# Reshaping a minibinder against an EnvC family protein

The surface this binder covers is a patch of strands and loops, partly nonpolar and partly charged, on a murein hydrolase activator of the EnvC family from Brevundimonas sp. The 70-residue binder lays its second and third helices across it.

Target: LTPPIDGAPSQRFGRGSTGWRWRADRAEARAPASGRVAFAGPLSGWGQVVILDLGPGWRAVVSGLDEAAVETGDRVADGQVLGRSGADGEIAFELRRDERPIDPAPWLR

Starting binder: SLEEIAKELRKIFDKALEEYVKAGLSKKEQIKLMAKLANELSEEYYKDDDSKEVLFMVFLEIVDKILKMQ

In silico complex, binder last:
């Protein structure tokens, strides 16, 4: 998997976090793998949210976007731009297996 | 408690999903309506940060469930 934001995250998966987070200033966030957009739209408190279906039992969630560049139903390639953060924003990435978040580090290399 | 909030939200979303399935809605439309319901609940009833976090968690669970059903 490709990290959605370049550079070191400000927070990693663990106690108090279901995924990784990056401080982002108008930065593009990218798809961590090819897949299909299961949902793209606003969620109150989370900005624009993109949920990717990556195959049986695998989902990625990218949130905190100011504007999504994809729509529900779209196919996306690995590394394709999903959207952009606002000024002084925060992008979150959550990897899910079945119905729960998991630590993405082993998969992100 | 946050645990009681999660249980209530799961019941609300499960009931809504049953209605969407009975109505013959596609997975895409089911997820779209779930997001609309989540936003309404977040803005009307679950306004504090901890409650919004639980709501988002439960929303992601129901989306996983919708996608897994087929």
């Amino acid at each position: 998997l490709t990290p959605p934001i370049d550079g070191a995250p400000s927070q990693r998966f663990g106690r108090g976090s279901t995924g990784w987070r990056w401080r982002a200033d108008r930065a593009e966030a990218r798809a961590p793998a090819s897949g299909r957009v299961a949902f793209a739209g606003p969620l109150s408190g989370w900005g624009q949210v993109v949920i990717l279906d990556l195959g049986p039992g695998w989902r990625a969630v990218v949130s905190g976007l100011d504007e999504a560049a994809v729509e529900t139903g779209d196919r996306v390639a690995d590394g394709q731009v999903l959207g952009r953060s606002g000024a002084d924003g925060e992008i979150a990435f959550e990897l899910r297996r079945d119905e729960r978040p998991i630590d993405p580090a082993p998969w992100l290399r | 408690s946050l645990e009681e909030i999660a249980k209530e939200l799961r019941k609300i979303f499960d009931k809504a999903l049953e209605e969407y399935v009975k109505a013959g809605l596609s997975k895409k439309e089911q997820i779209k309506l779930m997001a609309k319901l989540a936003n309404e609940l977040s803005e009307e009833y679950y306004k504090d940060d901890d409650s919004k976090e639980v709501l988002f968690m439960v929303f992601l669970e129901i989306v996983d469930k919708i996608l897994k059903m087929q």

Every structure and every shift in binding here is computed, not measured. Each design changes the incumbent, the best binder so far, and is compared with it.

## Glutamate 43 to serine, valine 63 to alanine

Serine 43 with alanine 63 likely disfavors complex formation. On the third helix, Val63 rests against target Ile51, which alanine scarcely reaches. On the second, Ser43 loses glutamate's faint contact with target Ser44. Lost nonpolar packing is the plausible cost, though the changes are not separated.

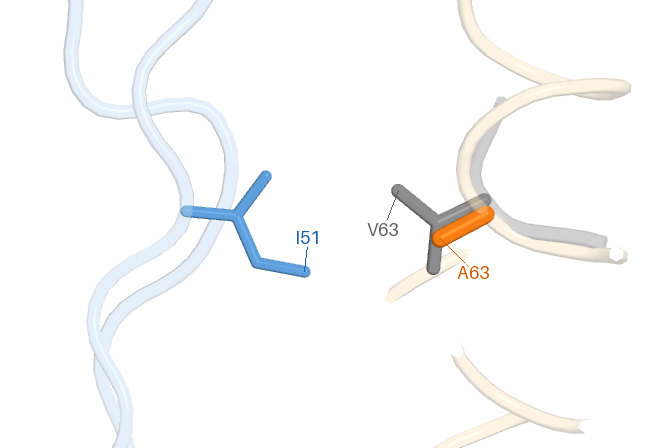
Valine 63 to alanine beside target Ile51, with the old side chain gray, the new one orange and the target blue. Dashes in these pictures mark polar contacts in a single prediction; a bond that most other predictions lack is treated as absent in the text.

## Lysine 68 to glutamate

With glutamate 68, the complex is predicted to be more tightly bound. Lys68, near the end of the third helix, only grazes target Arg59 and Glu99. Glutamate packs against Arg59, forms a salt bridge with it and hydrogen-bonds to the target's Gly57 backbone. A negative charge seems to suit this arginine, and the design becomes the incumbent.

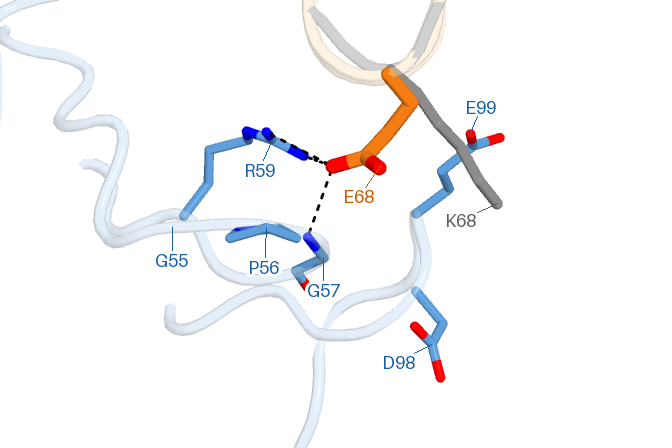
Lysine 68 to glutamate, with target Gly57, Arg59 and Glu99.

## Alanine 38 to phenylalanine, lysine 52 to asparagine

The binder takes phenylalanine 38 and asparagine 52, and predicted binding improves. Ala38 hardly reaches target Leu43, whereas the ring extends from the second helix to both Leu43 and Trp46. On the third helix, position 52 trades a hydrogen bond to target Ser44 for one to Trp46. Either change could be responsible, and both are carried forward.

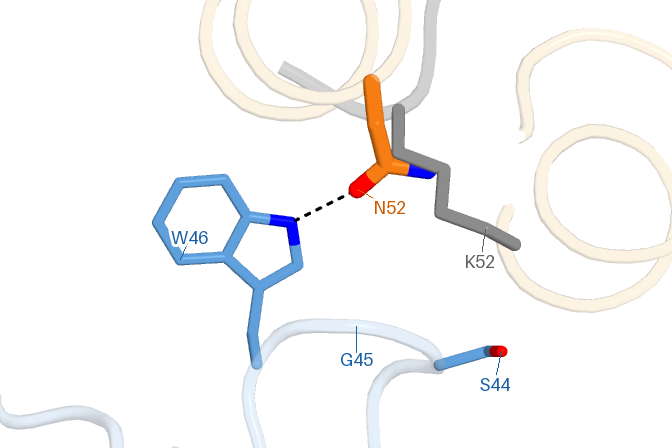
Lysine 52 to asparagine, with target Ser44, Gly45 and Trp46.

## Alanine 35 to tryptophan, leucine 60 to tyrosine

The computed affinity with tryptophan 35 and tyrosine 60 falls far behind the incumbent's. Ala35 sits against target Phe39, and Leu60 against target Ile51, Val61 and Arg96. The variant cannot be placed reliably on the target, so its contacts are unknown. One or both rings may be too large.

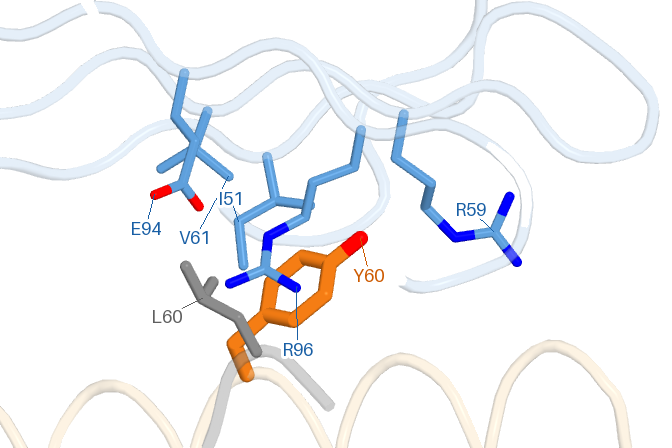
Leucine 60 to tyrosine, with target Ile51, Val61 and Arg96.

## Aspartate 64 to tyrosine, glutamate 68 to methionine

Tyrosine 64 with methionine 68 is expected to disfavor complex formation strongly. Asp64 forms salt bridges with target Arg59 and Arg96, while tyrosine merely lies against Arg59 and Glu99. Met68 loses both the Arg59 bridge and the Gly57 bond. Removing both acids probably leaves the target's arginines poorly compensated.

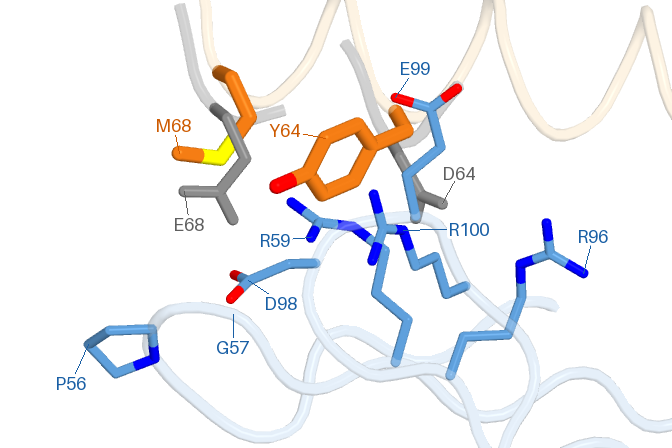
Aspartate 64 to tyrosine and glutamate 68 to methionine, with target Gly57, Arg59, Arg96 and Glu99.

## Glutamate 53 to alanine, aspartate 64 to serine

With alanine 53 and serine 64, the modelled complex seems more loosely bound. Glu53, on the third helix, leans on target Trp46, which alanine only brushes. Ser64 still contacts target Glu99 but bridges neither arginine. Either loss could matter.

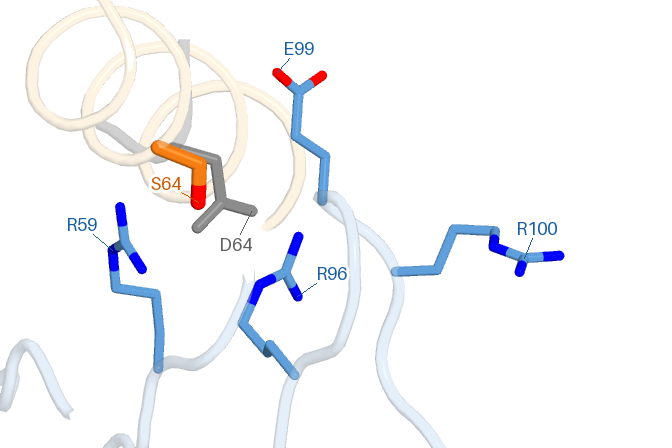
Aspartate 64 to serine, with target Arg59, Arg96 and Glu99.

## Isoleucine 31 to tryptophan, glutamate 68 to asparagine

Tryptophan 31 and asparagine 68 are introduced, and predicted binding declines steeply. Ile31, on the second helix, packs against target Phe39, but the larger tryptophan makes only glancing contacts. Asn68 hydrogen-bonds to target Arg59 and Glu99, giving up the salt bridge and the Gly57 bond. Binder Lys28 and Leu60 also lose contacts, suggesting a wider disturbance.

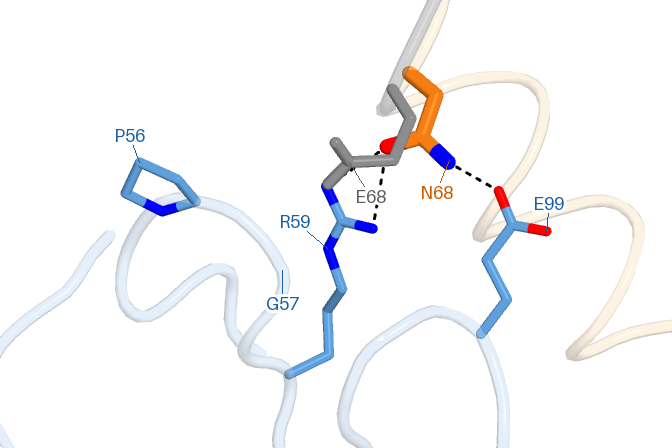
Glutamate 68 to asparagine, with target Gly57, Arg59 and Glu99.

## Glutamate 53 to aspartate, leucine 67 to serine

In predicted affinity, aspartate 53 with serine 67 comes out far behind. The shorter Asp53 nearly loses target Trp46. Leu67, on the third helix, covers target Ala38 and Arg59, while serine just skims Arg36 and Ala38. Binder Val63 also leaves target Ile51, and Asp64 loses its Arg96 bridge, so the shorter side chains may unsettle the whole helix.

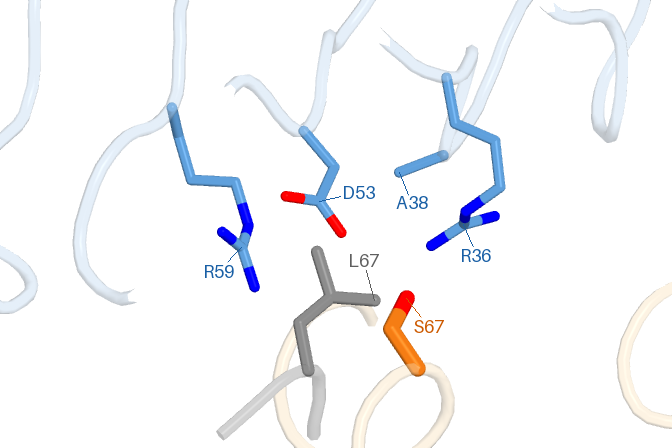
Leucine 67 to serine, with target Arg36, Ala38, Asp53 and Arg59.

## Glutamate 53 to valine, glutamate 61 to glutamine

Valine 53 with glutamine 61 likely leaves complex formation about unaffected. Valine keeps the packing on target Trp46, suggesting that this contact needs no acid. Position 61 remains marginal, near target Arg96, with either side chain. The incumbent stays.

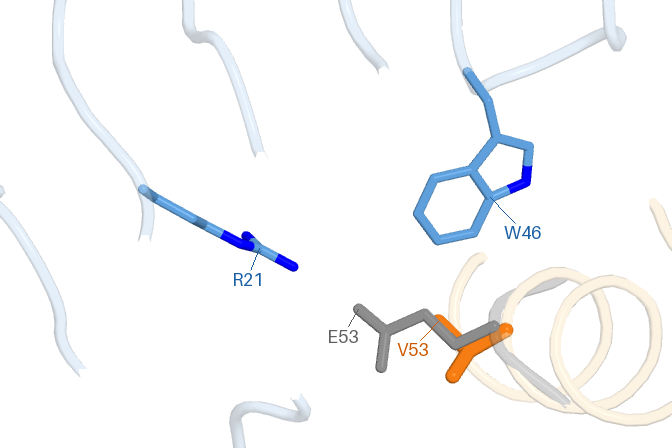
Glutamate 53 to valine, with target Arg21 and Trp46.

## Leucine 60 to histidine, glutamate 68 to aspartate

With histidine 60 and aspartate 68, the complex is predicted to be looser. Histidine keeps leucine's partners but puts a polar ring against nonpolar target Ile51 and Val61. Asp68 still bridges target Arg59, yet loses the Gly57 bond and sits near the like charge of Glu99. Both are plausible penalties.

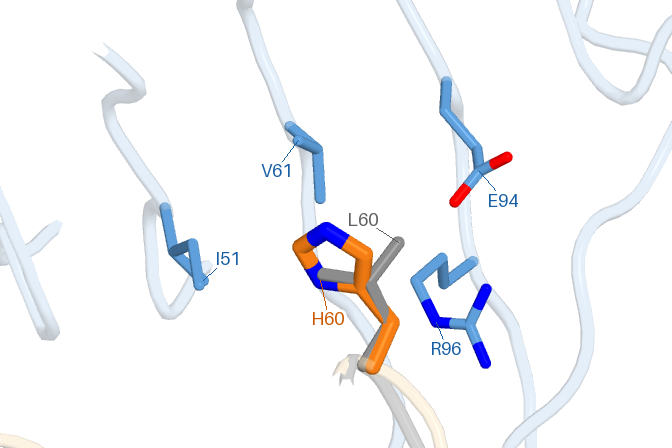
Leucine 60 to histidine, with target Ile51, Val61, Glu94 and Arg96.

## Asparagine 52 to histidine, glutamate 61 to histidine

Histidines go in at 52 and 61, and computed binding declines. His52 keeps the hydrogen bond to target Trp46, packs against it and adds a bond to the Ser44 backbone. His61 bonds to target Glu99. However, binder Ser42 loses its own bond to the Ser44 backbone, and Glu53 and Leu60 lose packing, which may outweigh the gains.

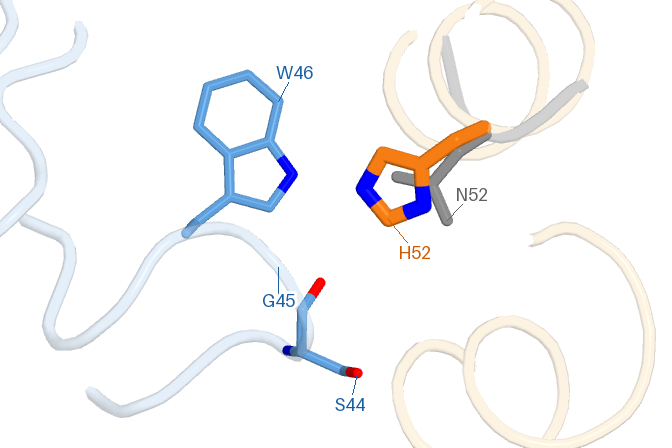
Asparagine 52 to histidine, with the old binder laid onto the new pose beside target Ser44, Gly45 and Trp46.

## Glutamate 53 to lysine, methionine 57 to glutamine

The predicted affinity with lysine 53 and glutamine 57 comes out ahead. Lysine preserves the packing on target Trp46. Met57, on the third helix, has no lasting target contact, whereas glutamine hydrogen-bonds to target Thr18, Glu94 and Arg96. An amide both donates and accepts hydrogen bonds, which suits this mixed cluster, although neither change is tested alone. Both join the incumbent.

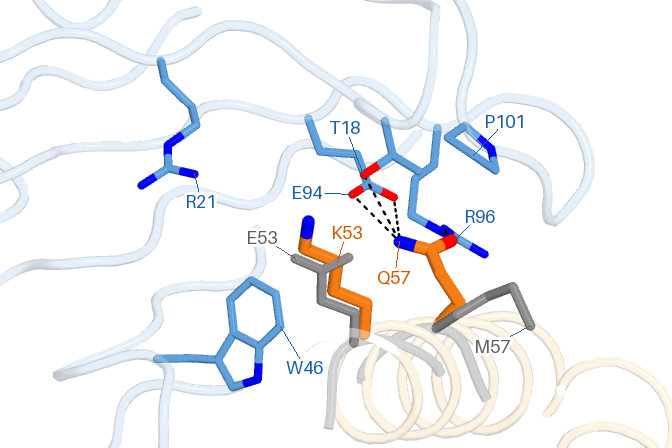
Methionine 57 to glutamine and glutamate 53 to lysine, with target Thr18, Trp46, Glu94 and Arg96.

## Valine 63 to tyrosine

Tyrosine 63 likely disfavors complex formation by a wide margin. It keeps valine's contact with target Ile51, adds Ala38 and Phe39, and hydrogen-bonds to the Ala38 backbone. Yet binder Lys28 leaves target Thr72, and binder Asn39 loses its bond to the target's Pro42 backbone. The ring may wedge the second helix out of place.

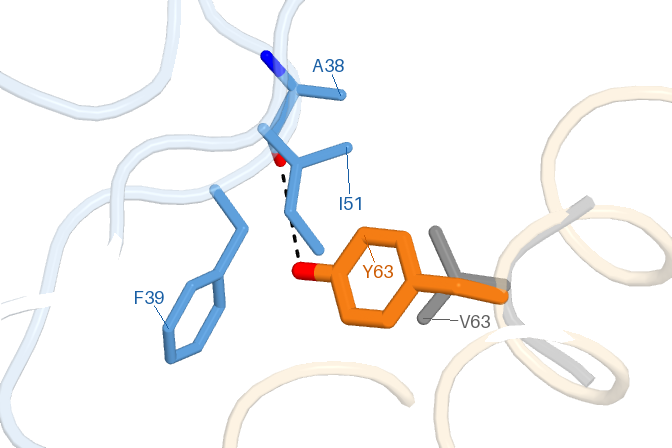
Valine 63 to tyrosine, with target Ala38, Phe39 and Ile51.

## Leucine 25 to lysine, serine 42 to alanine

With lysine 25 and alanine 42, the modelled complex seems about as tightly bound. Position 25, in a loop, stays clear of the target. Alanine loses Ser42's hydrogen bond to the target's Ser44 backbone, but binder Asn52 gains one there, perhaps compensating. Neither change is kept.

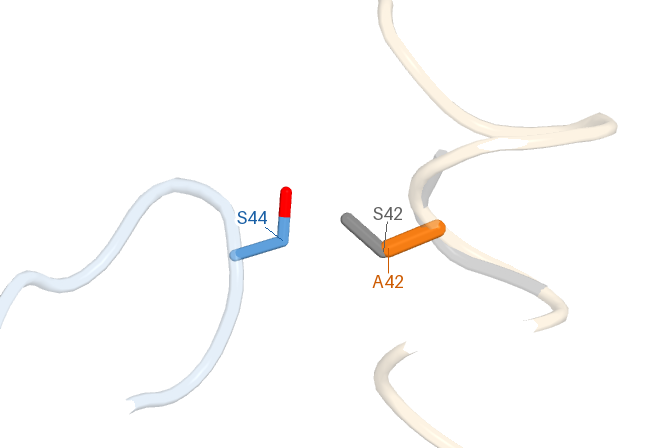
Serine 42 to alanine, with target Ser44.

## Asparagine 52 to tyrosine

Asparagine 52 becomes tyrosine, and predicted binding declines. The ring lies along target Ser44, Gly45 and Trp46 and bonds to the backbone of the first two, but asparagine's bond to Trp46 is gone. Binder Ser42 and Glu43 both lose hold of Ser44. As with histidine, a ring here seems to displace neighboring contacts.

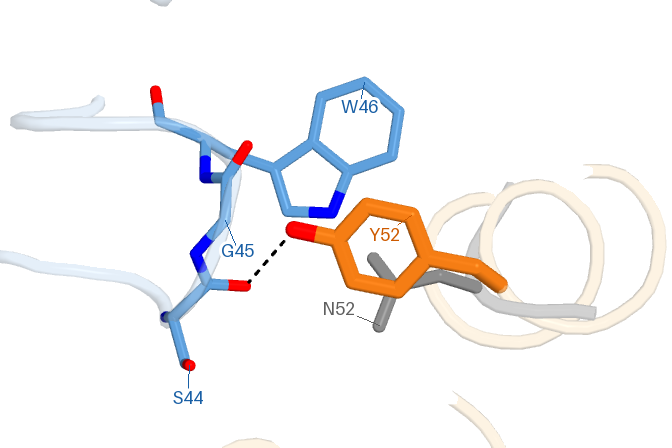
Asparagine 52 to tyrosine, with target Ser44, Gly45 and Trp46.

## Isoleucine 31 to glutamate

The glutamate 31 variant comes out behind in computed affinity. Isoleucine's packing on target Phe39 gives way to faint contacts with Ala38, Phe39 and Thr72. Since tryptophan also misses this packing, the site probably suits a nonpolar side chain of moderate size.

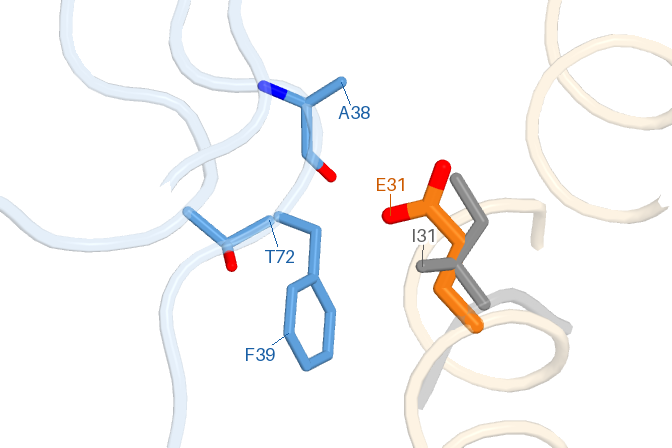
Isoleucine 31 to glutamate, with target Ala38, Phe39 and Thr72.

## Glutamate 43 to leucine, glutamate 61 to aspartate

Leucine 43 with aspartate 61 likely leaves complex formation much as it is. Leucine rests on target Ser44, as glutamate does. Asp61 turns a marginal contact into a salt bridge with target Arg96, while binder Glu68 loses packing on target Arg59. These may offset each other, and the incumbent stays.

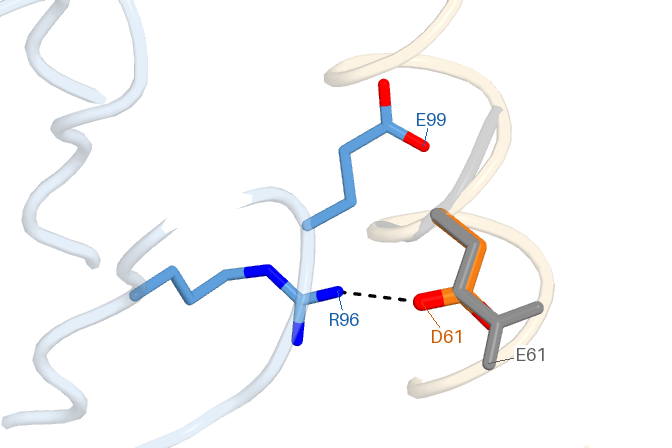
Glutamate 61 to aspartate, with target Arg96 and Glu99.

## The resulting binder

The best design carries lysine 68 to glutamate, alanine 38 to phenylalanine, lysine 52 to asparagine, glutamate 53 to lysine and methionine 57 to glutamine. It is predicted to bind far better than the start, with a confidently modelled interface.

Final binder: SLEEIAKELRKIFDKALEEYVKAGLSKKEQIKLMAKLFNELSEEYYKDDDSNKVLFQVFLEIVDKILEMQ

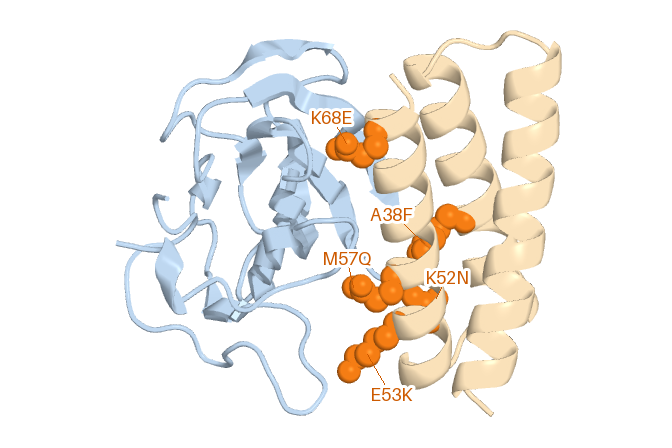
The whole final complex, with the target pale blue, the binder pale orange and the changed side chains as orange spheres.

## What this target wants

The predictions favor a closely fitted nonpolar center. Binder Ile31 and Ala35 meet target Phe39, while Phe38, Phe56 and Phe59 gather around target Leu43 and Trp46. Binder Leu60 and Val63 cover target Ile51, and Leu67 covers target Ala38.

Around that center, they favor acids at binder positions 64 and 68, facing the target's arginines, with glutamate at 68 also reaching the Gly57 backbone. Amides appear to suit position 57, beside target Thr18, Glu94 and Arg96, and position 52, beside Trp46. Position 53 accepts varied chemistry that still packs on Trp46, and 25, 42, 43 and 61 show some tolerance.

The predictions discourage rings at 52 and 63 and a charge at 31. From paired changes, they also caution against rings at 31, 35 and 60, shrinking 63 or 67, and removing the acids at 64 and 68. Extra contacts at one residue can come with losses elsewhere, so judge each change across the whole interface.